Fitting a helical minibinder to a ribbon-helix-helix protein

A surface that mixes oily side chains with charged ones poses an awkward chemical problem. A binder has to cover the nonpolar patches while leaving each nearby charge with either a partner or access to water. The target here, a ribbon-helix-helix domain-containing protein from Bacillota, offers such a surface, mostly on helices. All structures and binding effects described here are predicted by computer, and none comes from an experiment.

The target sequence: MKKVVKVKAPKEVAEAYKMIKKKIDYPVLLQDKWAFEDFLQLKEKIDIMLTIESFSAPGYIKRDDSITVYVEEALLDQLKERAEELGVKRNTIMIQAIKNYCTYHGKEIGIKFDWSF

The starting binder, 73 residues long: SYQELLEELKNVDPNDFDKTFELFKEITKELVKKIKKGDKEARKAKKELRGPFMDFLFAEMRELRKEREKKSQ

Predicted complex (target, then binder):
Amino acid sequence: MKKVVKVKAPKEVAEAYKMIKKKIDYPVLLQDKWAFEDFLQLKEKIDIMLTIESFSAPGYIKRDDSITVYVEEALLDQLKERAEELGVKRNTIMIQAIKNYCTYHGKEIGIKFDWSF
Amino acid sequence: SYQELLEELKNVDPNDFDKTFELFKEITKELVKKIKKGDKEARKAKKELRGPFMDFLFAEMRELRKEREKKSQ
């Protein structure tokens, strides 16, 4: 069963995701699923990624926007389990997954996101 | 030193994924140690590592995309 979930996120990430979803030729209803699945497939590389990202933003990053996602409950459970293994909140890895999705697909279509964090 | 590891990373065979990932792990470990001690150059080096690490990860994402396109007909 698909669930509607609001993810508190930095405005910068929320705006990038809206842009990318409009510009790439994927079914709109599958992009949330694929963003999270791509992330989970990184397995042990996720820990190194989060370490690298945490030292890029020396201050607090305000989550001043939200992202609405439509995903199966089972996928949300997988994200929760993985976040617990990593010692972080589920929303932290969901934001990172979306940021990665934007970066990857932006690069493929000639858009370079200069993330402030 | 992480500086020596960064030079080694520049010279690694980009197709040797295991060695490349091991270098990222060791560099990250050393950078964490130095950043905790207030090393501003280590903080800068970590920021500069984001792009190369993201490029390294794209092979995994590209593979997943290919499988989707094959199955989606």
């Amino acid at each position: 069963m698909k669930k509607v979930v609001k993810v508190k996120a930095p405005k910068e990430v929320a705006e990038a995701y809206k842009m990318i979803k409009k510009k790439i030729d994927y079914p709109v209803l599958l992009q949330d699923k694929w963003a999270f699945e791509d992330f989970l497939q990184l397995k042990e590389k996720i820990d190194i990624m989060l370490t690298i990202e945490s030292f890029s933003a020396p201050g607090y990053i305000k989550r001043d926007d939200s992202i609405t996602v439509y995903v199966e409950e089972a996928l949300l459970d997988q994200l929760k389990e993985r976040a617990e293994e990593l010692g972080v909140k589920r929303n932290t890895i969901m934001i990172q997954a979306i940021k990665n999705y934007c970066t990857y697909h932006g690069k493929e279509i000639g858009i370079k996101f200069d993330w402030s964090f | 030193s992480y500086q020596e590891l960064l030079e080694e990373l520049k010279n690694v065979d980009p197709n040797d994924f295991d060695k490349t990932f091991e270098l990222f792990k060791e560099i990250t470990k050393e950078l964490v140690k130095k950043i905790k001690k207030g090393d501003k150059e280590a903080r800068k080096a970590k920021k500069e590592l984001r792009g190369p690490f993201m490029d390294f990860l794209f092979a995994e994402m590209r593979e997943l995309r290919k499988e989707r396109e094959k199955k989606s007909q």

The binder meets the target with its second and third helices. Each trial makes substitutions in the binder and is compared with the working design, the best one so far.

Q: Thr28 in the binder's second helix rests against target Thr51, and Leu49 in its third against target Ile52. What do Thr28Gln and Leu49Lys do together?

A: They are expected to reduce affinity sharply, and the starting binder remains the working design. No reliable bound arrangement emerges. Putting a charge against an isoleucine is plausibly costly, but the two substitutions cannot be judged separately.

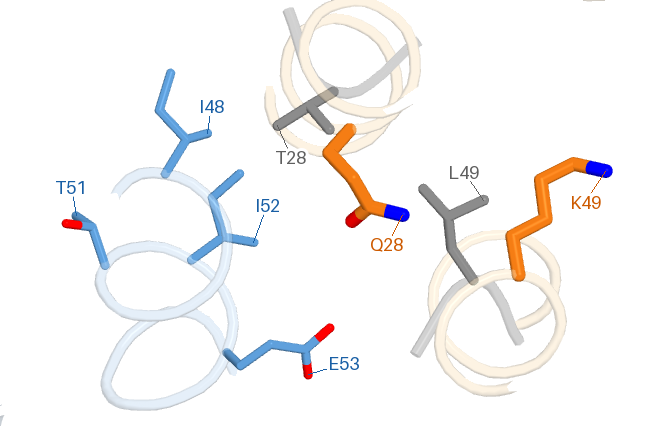
Thr28Gln and Leu49Lys near target Ile48, Thr51, Ile52 and Glu53, with old side chains in gray, new ones in orange and target residues in blue. In every panel, a dashed line is a polar contact in that particular model; the text counts only contacts that most of the models share.

Q: Binder Val32 only grazes target Thr51, while Arg68 lies against target Trp34 and forms a salt bridge with Asp38. How does Val32Ala with Arg68Gln fare?

A: A large loss of affinity is expected, and the binder's placement becomes uncertain. Neutral glutamine cannot form a salt bridge, which may account for part of this, though the smaller alanine could also matter.

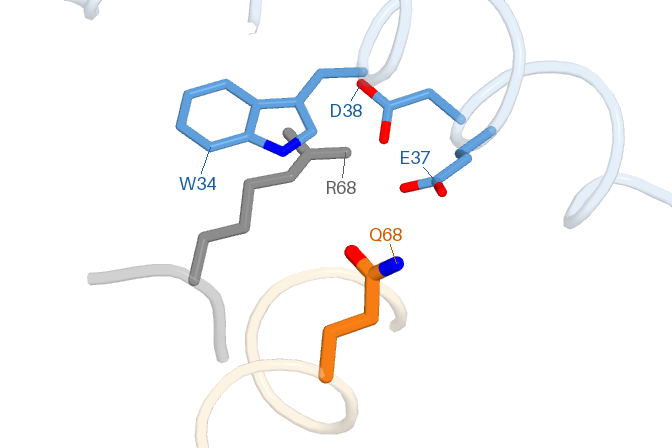
Arg68Gln beside target Trp34, Glu37 and Asp38, with the variant laid onto the earlier design's pose.

Q: Lys25 touches target Ile48, and the ring of binder Phe53 covers target Ile48, Met49 and Ile52. What follows from Lys25Met and Phe53Val?

A: The pair is expected to reduce affinity greatly, with no trustworthy complex to inspect. Valine is probably too short to span the patch that phenylalanine covers, although the methionine may share the blame.

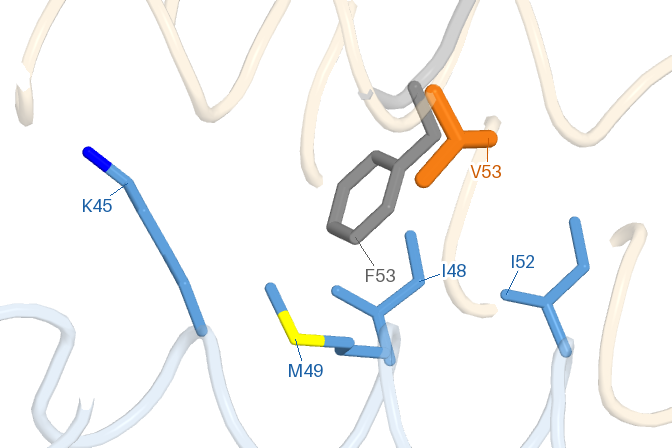
Phe53Val near target Lys45, Ile48, Met49 and Ile52.

Q: Binder Arg50 leans on target Ile52, forms a salt bridge with Glu53 and hydrogen-bonds to the backbone of Phe117, close to the like charge of target Lys99. What does Arg50Lys do?

A: It is expected to reduce affinity. Lysine keeps the Ile52 contact and the salt bridge and still sits near Lys99, but loses the backbone bond. That loss may contribute, though this comparison cannot show that the bond is required.

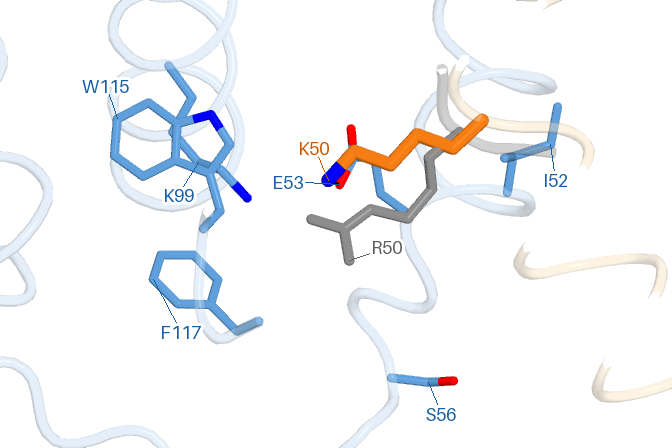
Arg50Lys among target Ile52, Glu53, Lys99 and Phe117.

Q: In the binder's second helix, Phe21 lies across target Glu44, Lys45 and Ile48, and Lys25 also meets Ile48. What about Phe21Tyr with Lys25Ser?

A: Affinity is expected to fall, and the docking is too uncertain to describe. The added hydroxyl may fit poorly, or serine may leave Ile48 less covered.

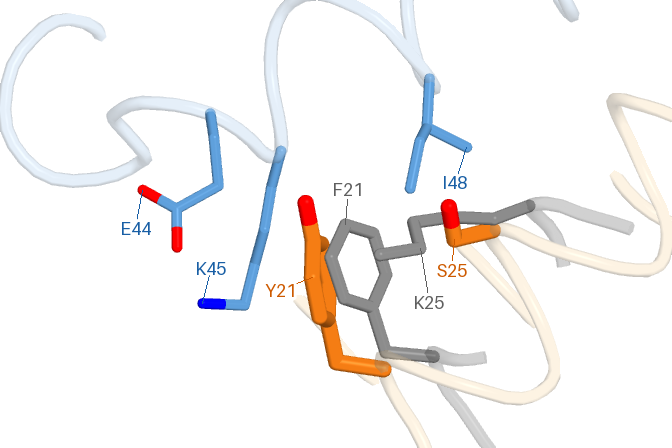
Phe21Tyr and Lys25Ser near target Glu44, Lys45 and Ile48.

Q: What happens when Arg50His puts a ring where arginine reaches target Ile52, Glu53 and Phe117?

A: Weaker binding is expected. Histidine touches Ile52 and hydrogen-bonds to Glu53, but the salt bridge and the Phe117 bond disappear, and binder Leu49 slips off Ile52. A short, rigid side chain may suit this spot poorly.

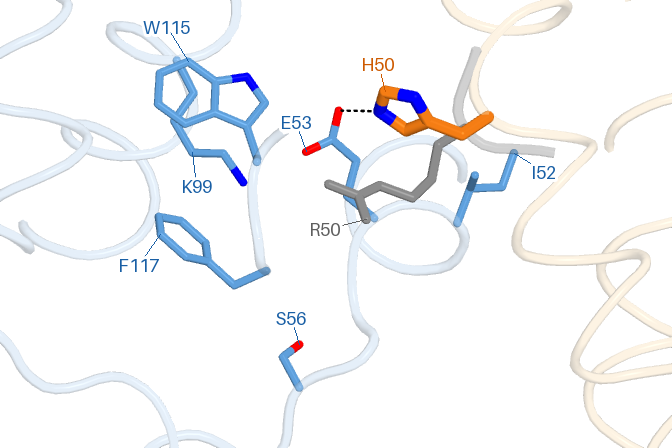
Arg50His among target Ile52, Glu53, Lys99 and Phe117.

Q: Binder Phe56 rests against target Lys45. How does Phe56Met compare?

A: This substitution is expected to reduce affinity. Methionine still meets Lys45, and binder Met61 and Glu69 gain contacts with target Asp38 and Tyr26, while Leu49 leaves target Ile52. A flat ring may support the lysine's carbon chain better, but the contacts give no clear explanation.

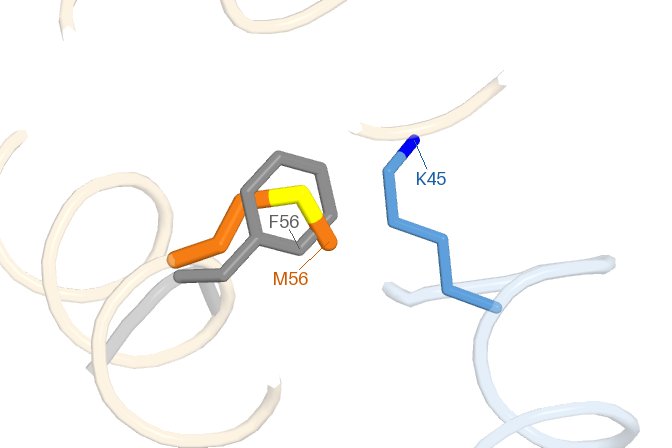
Phe56Met beside target Lys45.

Q: Thr28 touches target Thr51, and binder Met61 touches target Tyr104. What comes of Thr28Val with Met61Gln?

A: Together they are expected to enhance affinity, and both enter the working design. Valine, shaped like threonine but nonpolar, meets target Ile52 as well as Thr51. Glutamine lies against target Leu42 and hydrogen-bonds to the backbone of Asp38. Binder Arg65 trades its bond to target Tyr26 for a salt bridge with Asp38. Each substitution seems to suit its surroundings, so neither gets sole credit.

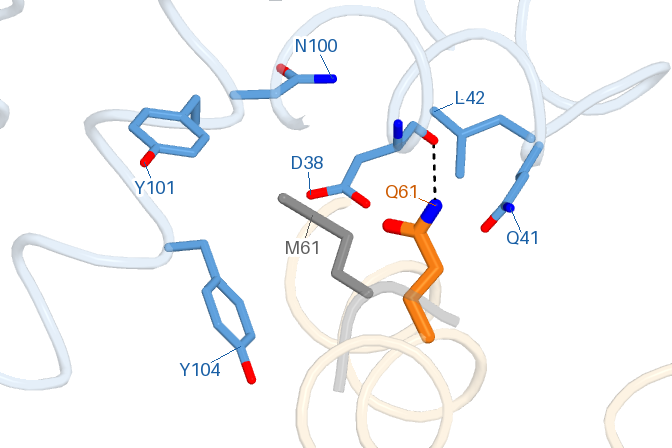
Met61Gln near target Asp38, Leu42 and Tyr104.

Q: Arg50 engages target Glu53 and Phe117, and binder Phe53 covers target Ile48, Met49 and Ile52. What is the effect of Arg50Ala with Phe53Val?

A: A steep drop in affinity is expected, with no dependable placement, so neither is kept. Both large side chains shrink at once. Phe53Val now appears in two heavily penalized pairs, which casts suspicion on it without isolating it.

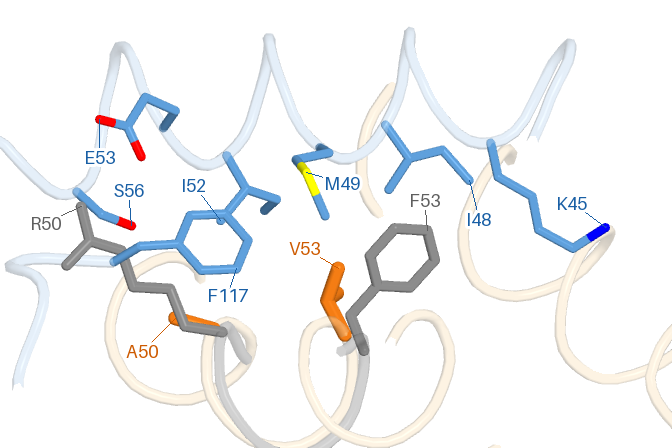
Arg50Ala and Phe53Val near target Ile48, Met49, Ile52, Glu53 and Phe117.

Q: In the working design, Lys46 hydrogen-bonds to target Ser54 and the backbone of Thr51. What does Lys46Ile do?

A: It is expected to enhance affinity and is carried forward. Isoleucine settles against target Ile52 and Phe55, while binder Val28 gains target Ile48 and Val32 gains Phe55. Covering this oily patch appears to be worth more than the lysine's exposed hydrogen bonds, for which water competes.

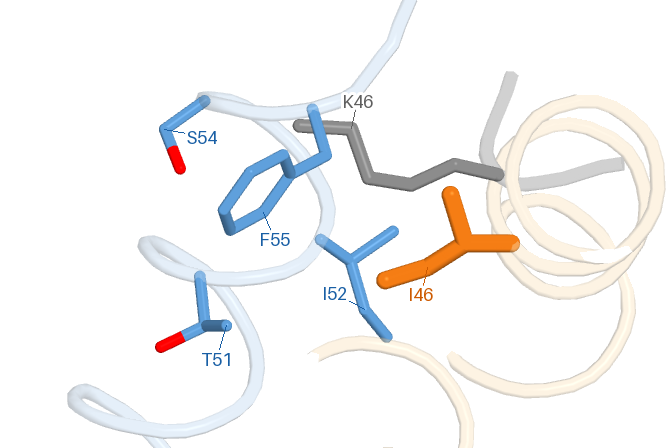
Lys46Ile beside target Thr51, Ile52, Ser54 and Phe55.

Q: Arg50 now contacts target Ile52, pairs with Glu53 and bonds to the backbones of Trp115 and Phe117, with Lys99 still nearby. How does Arg50Gln fare?

A: Affinity is expected to stay about the same, and the working design keeps arginine. Glutamine makes just a hydrogen bond to target Glu53. Relief from repulsion by Lys99 may offset the lost contacts, and the backbone bonds appear dispensable in this setting.

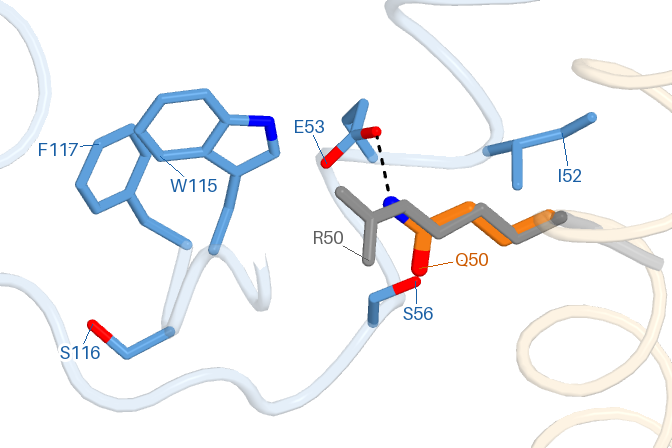
Arg50Gln among target Ile52, Glu53, Trp115 and Phe117.

Q: Binder Arg62 lies against target Tyr104, and Glu63 has no lasting contact with the target. What do Arg62Lys and Glu63Ser bring?

A: Stronger binding is expected, and both join the working design. Lysine only brushes Tyr104, and serine stays clear of the target. Elsewhere, binder Phe58, Glu69 and Ser72 gain target Asn100, Tyr26 and Trp34 respectively, while Lys25 loses a salt bridge to target Glu44. The third helix may seat differently, but the substituted residues' own contacts do not explain the gain.

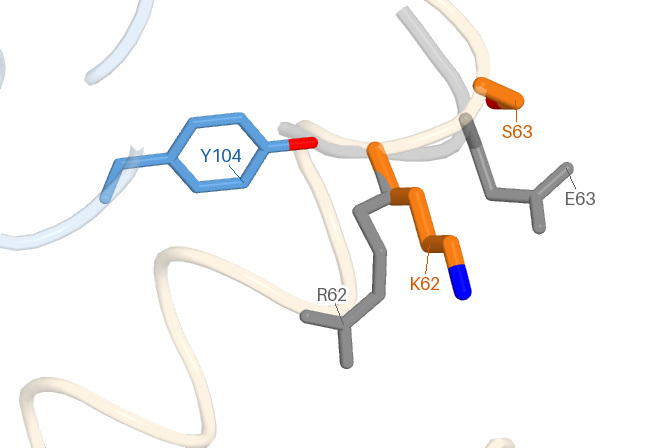
Arg62Lys and Glu63Ser near target Tyr104.

Q: Arg50 reaches target Ile52, Glu53 and Phe117, while binder Met54 nestles against target Met49 and Asn100. What about Arg50Gln with Met54Asn?

A: The combination is expected to reduce affinity and is set aside. Glutamine makes only glancing contacts, asparagine makes no lasting ones, and binder Phe58 loses target Asn100 and Thr103. Since Arg50Gln alone was neutral in an earlier design, the short, polar asparagine is the likelier cause.

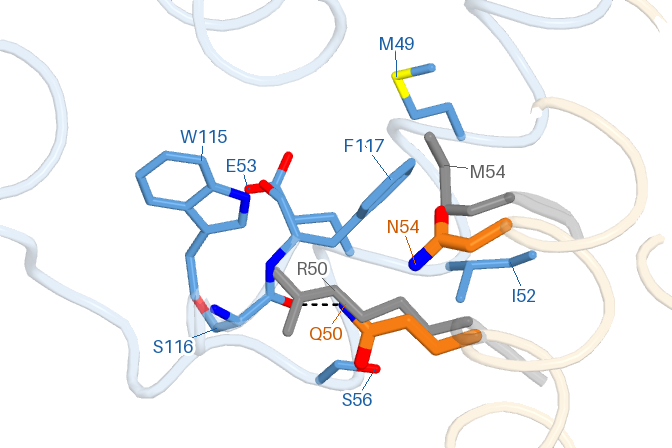
Arg50Gln and Met54Asn near target Met49, Ile52, Glu53 and Phe117.

Q: Glu4, in the binder's first helix, has no persistent target contact, whereas Arg50 engages target Ile52, Glu53 and Phe117. What results from Glu4Lys with Arg50Gln?

A: Affinity is expected to decline. Lys4 also stays off the target, Gln50 hydrogen-bonds to target Glu53, and Val28 loses target Ile48. The charge reversal may act indirectly, or arginine may matter more in this design. The contacts cannot decide between these.

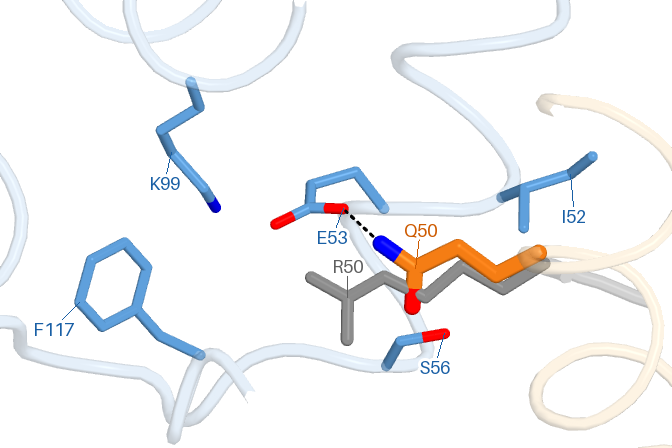
Arg50Gln among target Ile52, Glu53, Lys99 and Phe117.

Q: Arg50 bonds to the backbone of target Phe117 and pairs with Glu53, while Gln61 bonds to the backbone of target Asp38 and touches Leu42. How do Arg50Lys and Gln61Met fare?

A: They are expected to reduce affinity. Lysine keeps the salt bridge and methionine lies against Asp38 and Leu42, but both backbone bonds vanish. Arg50Lys was already unfavorable alone, so this says little about glutamine's separate worth.

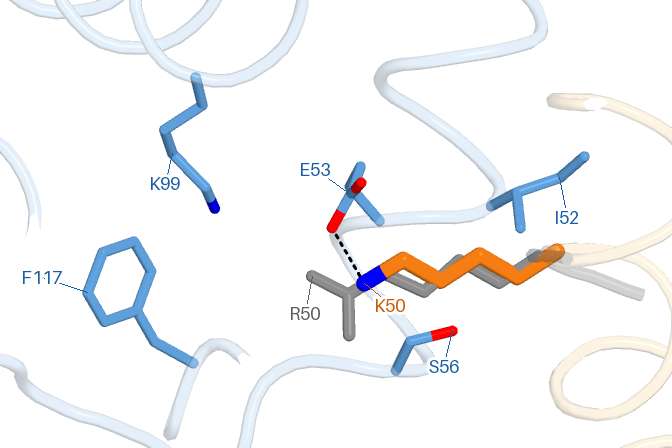
Arg50Lys among target Ile52, Glu53, Lys99 and Phe117.

Q: Binder Leu57 sits against target Leu42 and Lys45, and Arg65 touches target Tyr104 and forms a salt bridge with Asp38. What do Leu57Phe and Arg65Lys do?

A: A large reduction in affinity is expected. Phenylalanine adds target Phe39 and Met49 to its contacts. Lysine stays on Tyr104 and bonds to target His105 but abandons Asp38, as does the backbone bond from Gln61. The bulkier ring may displace the helix, or lysine may simply hold Asp38 less well.

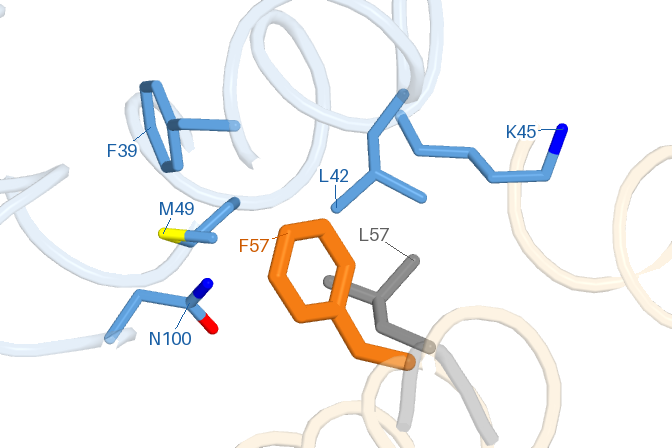
Leu57Phe among target Phe39, Leu42, Lys45 and Met49.

Q: Binder Phe56 and Glu60 both flank target Lys45, the glutamate through a salt bridge. What follows from Phe56Ile and Glu60Val?

A: Much weaker binding is expected. Neither new residue holds on to the target, and binder Phe21 and Val28 both lose target Ile48. Lys45 is left without the ring or the countercharge, which probably loosens the neighboring packing too.

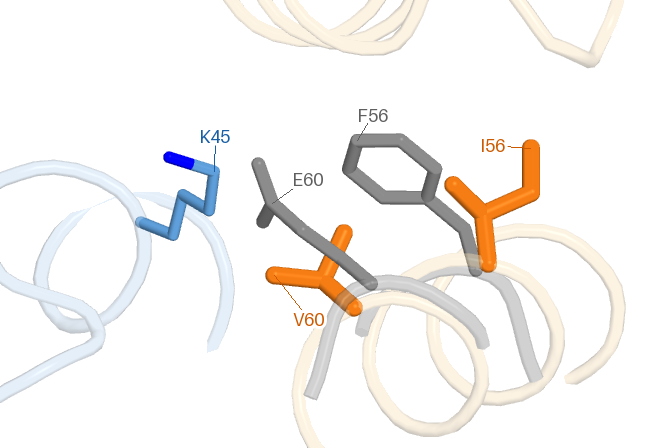
Glu60Val and Phe56Ile near target Lys45.

Q: Ile46 covers target Ile52 and Phe55, and binder Phe58 lies against target Asn100, Thr103 and Tyr104. What is the effect of Ile46Tyr with Phe58Leu?

A: They are expected to reduce affinity considerably, so neither is adopted. Tyrosine keeps isoleucine's partners and adds hydrogen bonds to the backbones of target Thr51 and Ile52, while leucine loses Asn100. Binder Val28 and Met54 also come away from target Ile48 and Met49. Crowding by tyrosine or thinner coverage by leucine could be responsible.

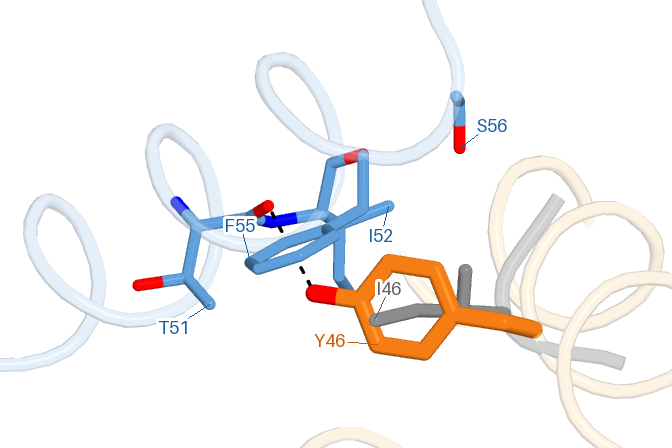
Ile46Tyr beside target Thr51, Ile52, Phe55 and Ser56.

The best design overall carries Thr28Val, Lys46Ile, Met61Gln, Arg62Lys and Glu63Ser. It is expected to bind far more strongly than the starting binder, and its interface is modelled with confidence.

The final sequence: SYQELLEELKNVDPNDFDKTFELFKEIVKELVKKIKKGDKEARKAIKELRGPFMDFLFAEQKSLRKEREKKSQ

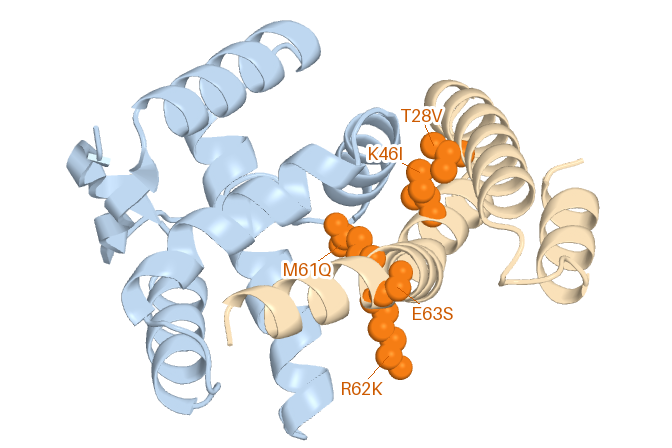
The final complex, with the target in pale blue, the binder in pale orange and the side chains that differ from the start as orange spheres.

The predictions favor nonpolar cover over target Ile48, Met49, Ile52 and Phe55. The binder supplies it with aromatic rings at Phe21 and Phe53, compact branched side chains at Val28, Val32 and Ile46, and the flexible Met54. Further along, Leu57 fits against target Leu42 and Lys45, and Phe58 against target Asn100, Thr103 and Tyr104.

Around that core, the predictions favor matched polar partners. Target Lys45 takes a ring at binder position 56 and an acid at 60. Target Asp38 takes arginines at 65 and 68, with Gln61 bonding to its backbone. Opposite target Glu53, arginine at 50 is preferred to lysine or histidine, though glutamine matches it in one setting.

The predictions disfavor variants that shrink the core side chains, make them polar, or remove the partners of target Lys45 and Asp38. Extra bulk at binder positions 46 and 57 also warrants caution, even where it adds contacts. Most of these warnings rest on paired substitutions, so they are firmer for each pair than for either member.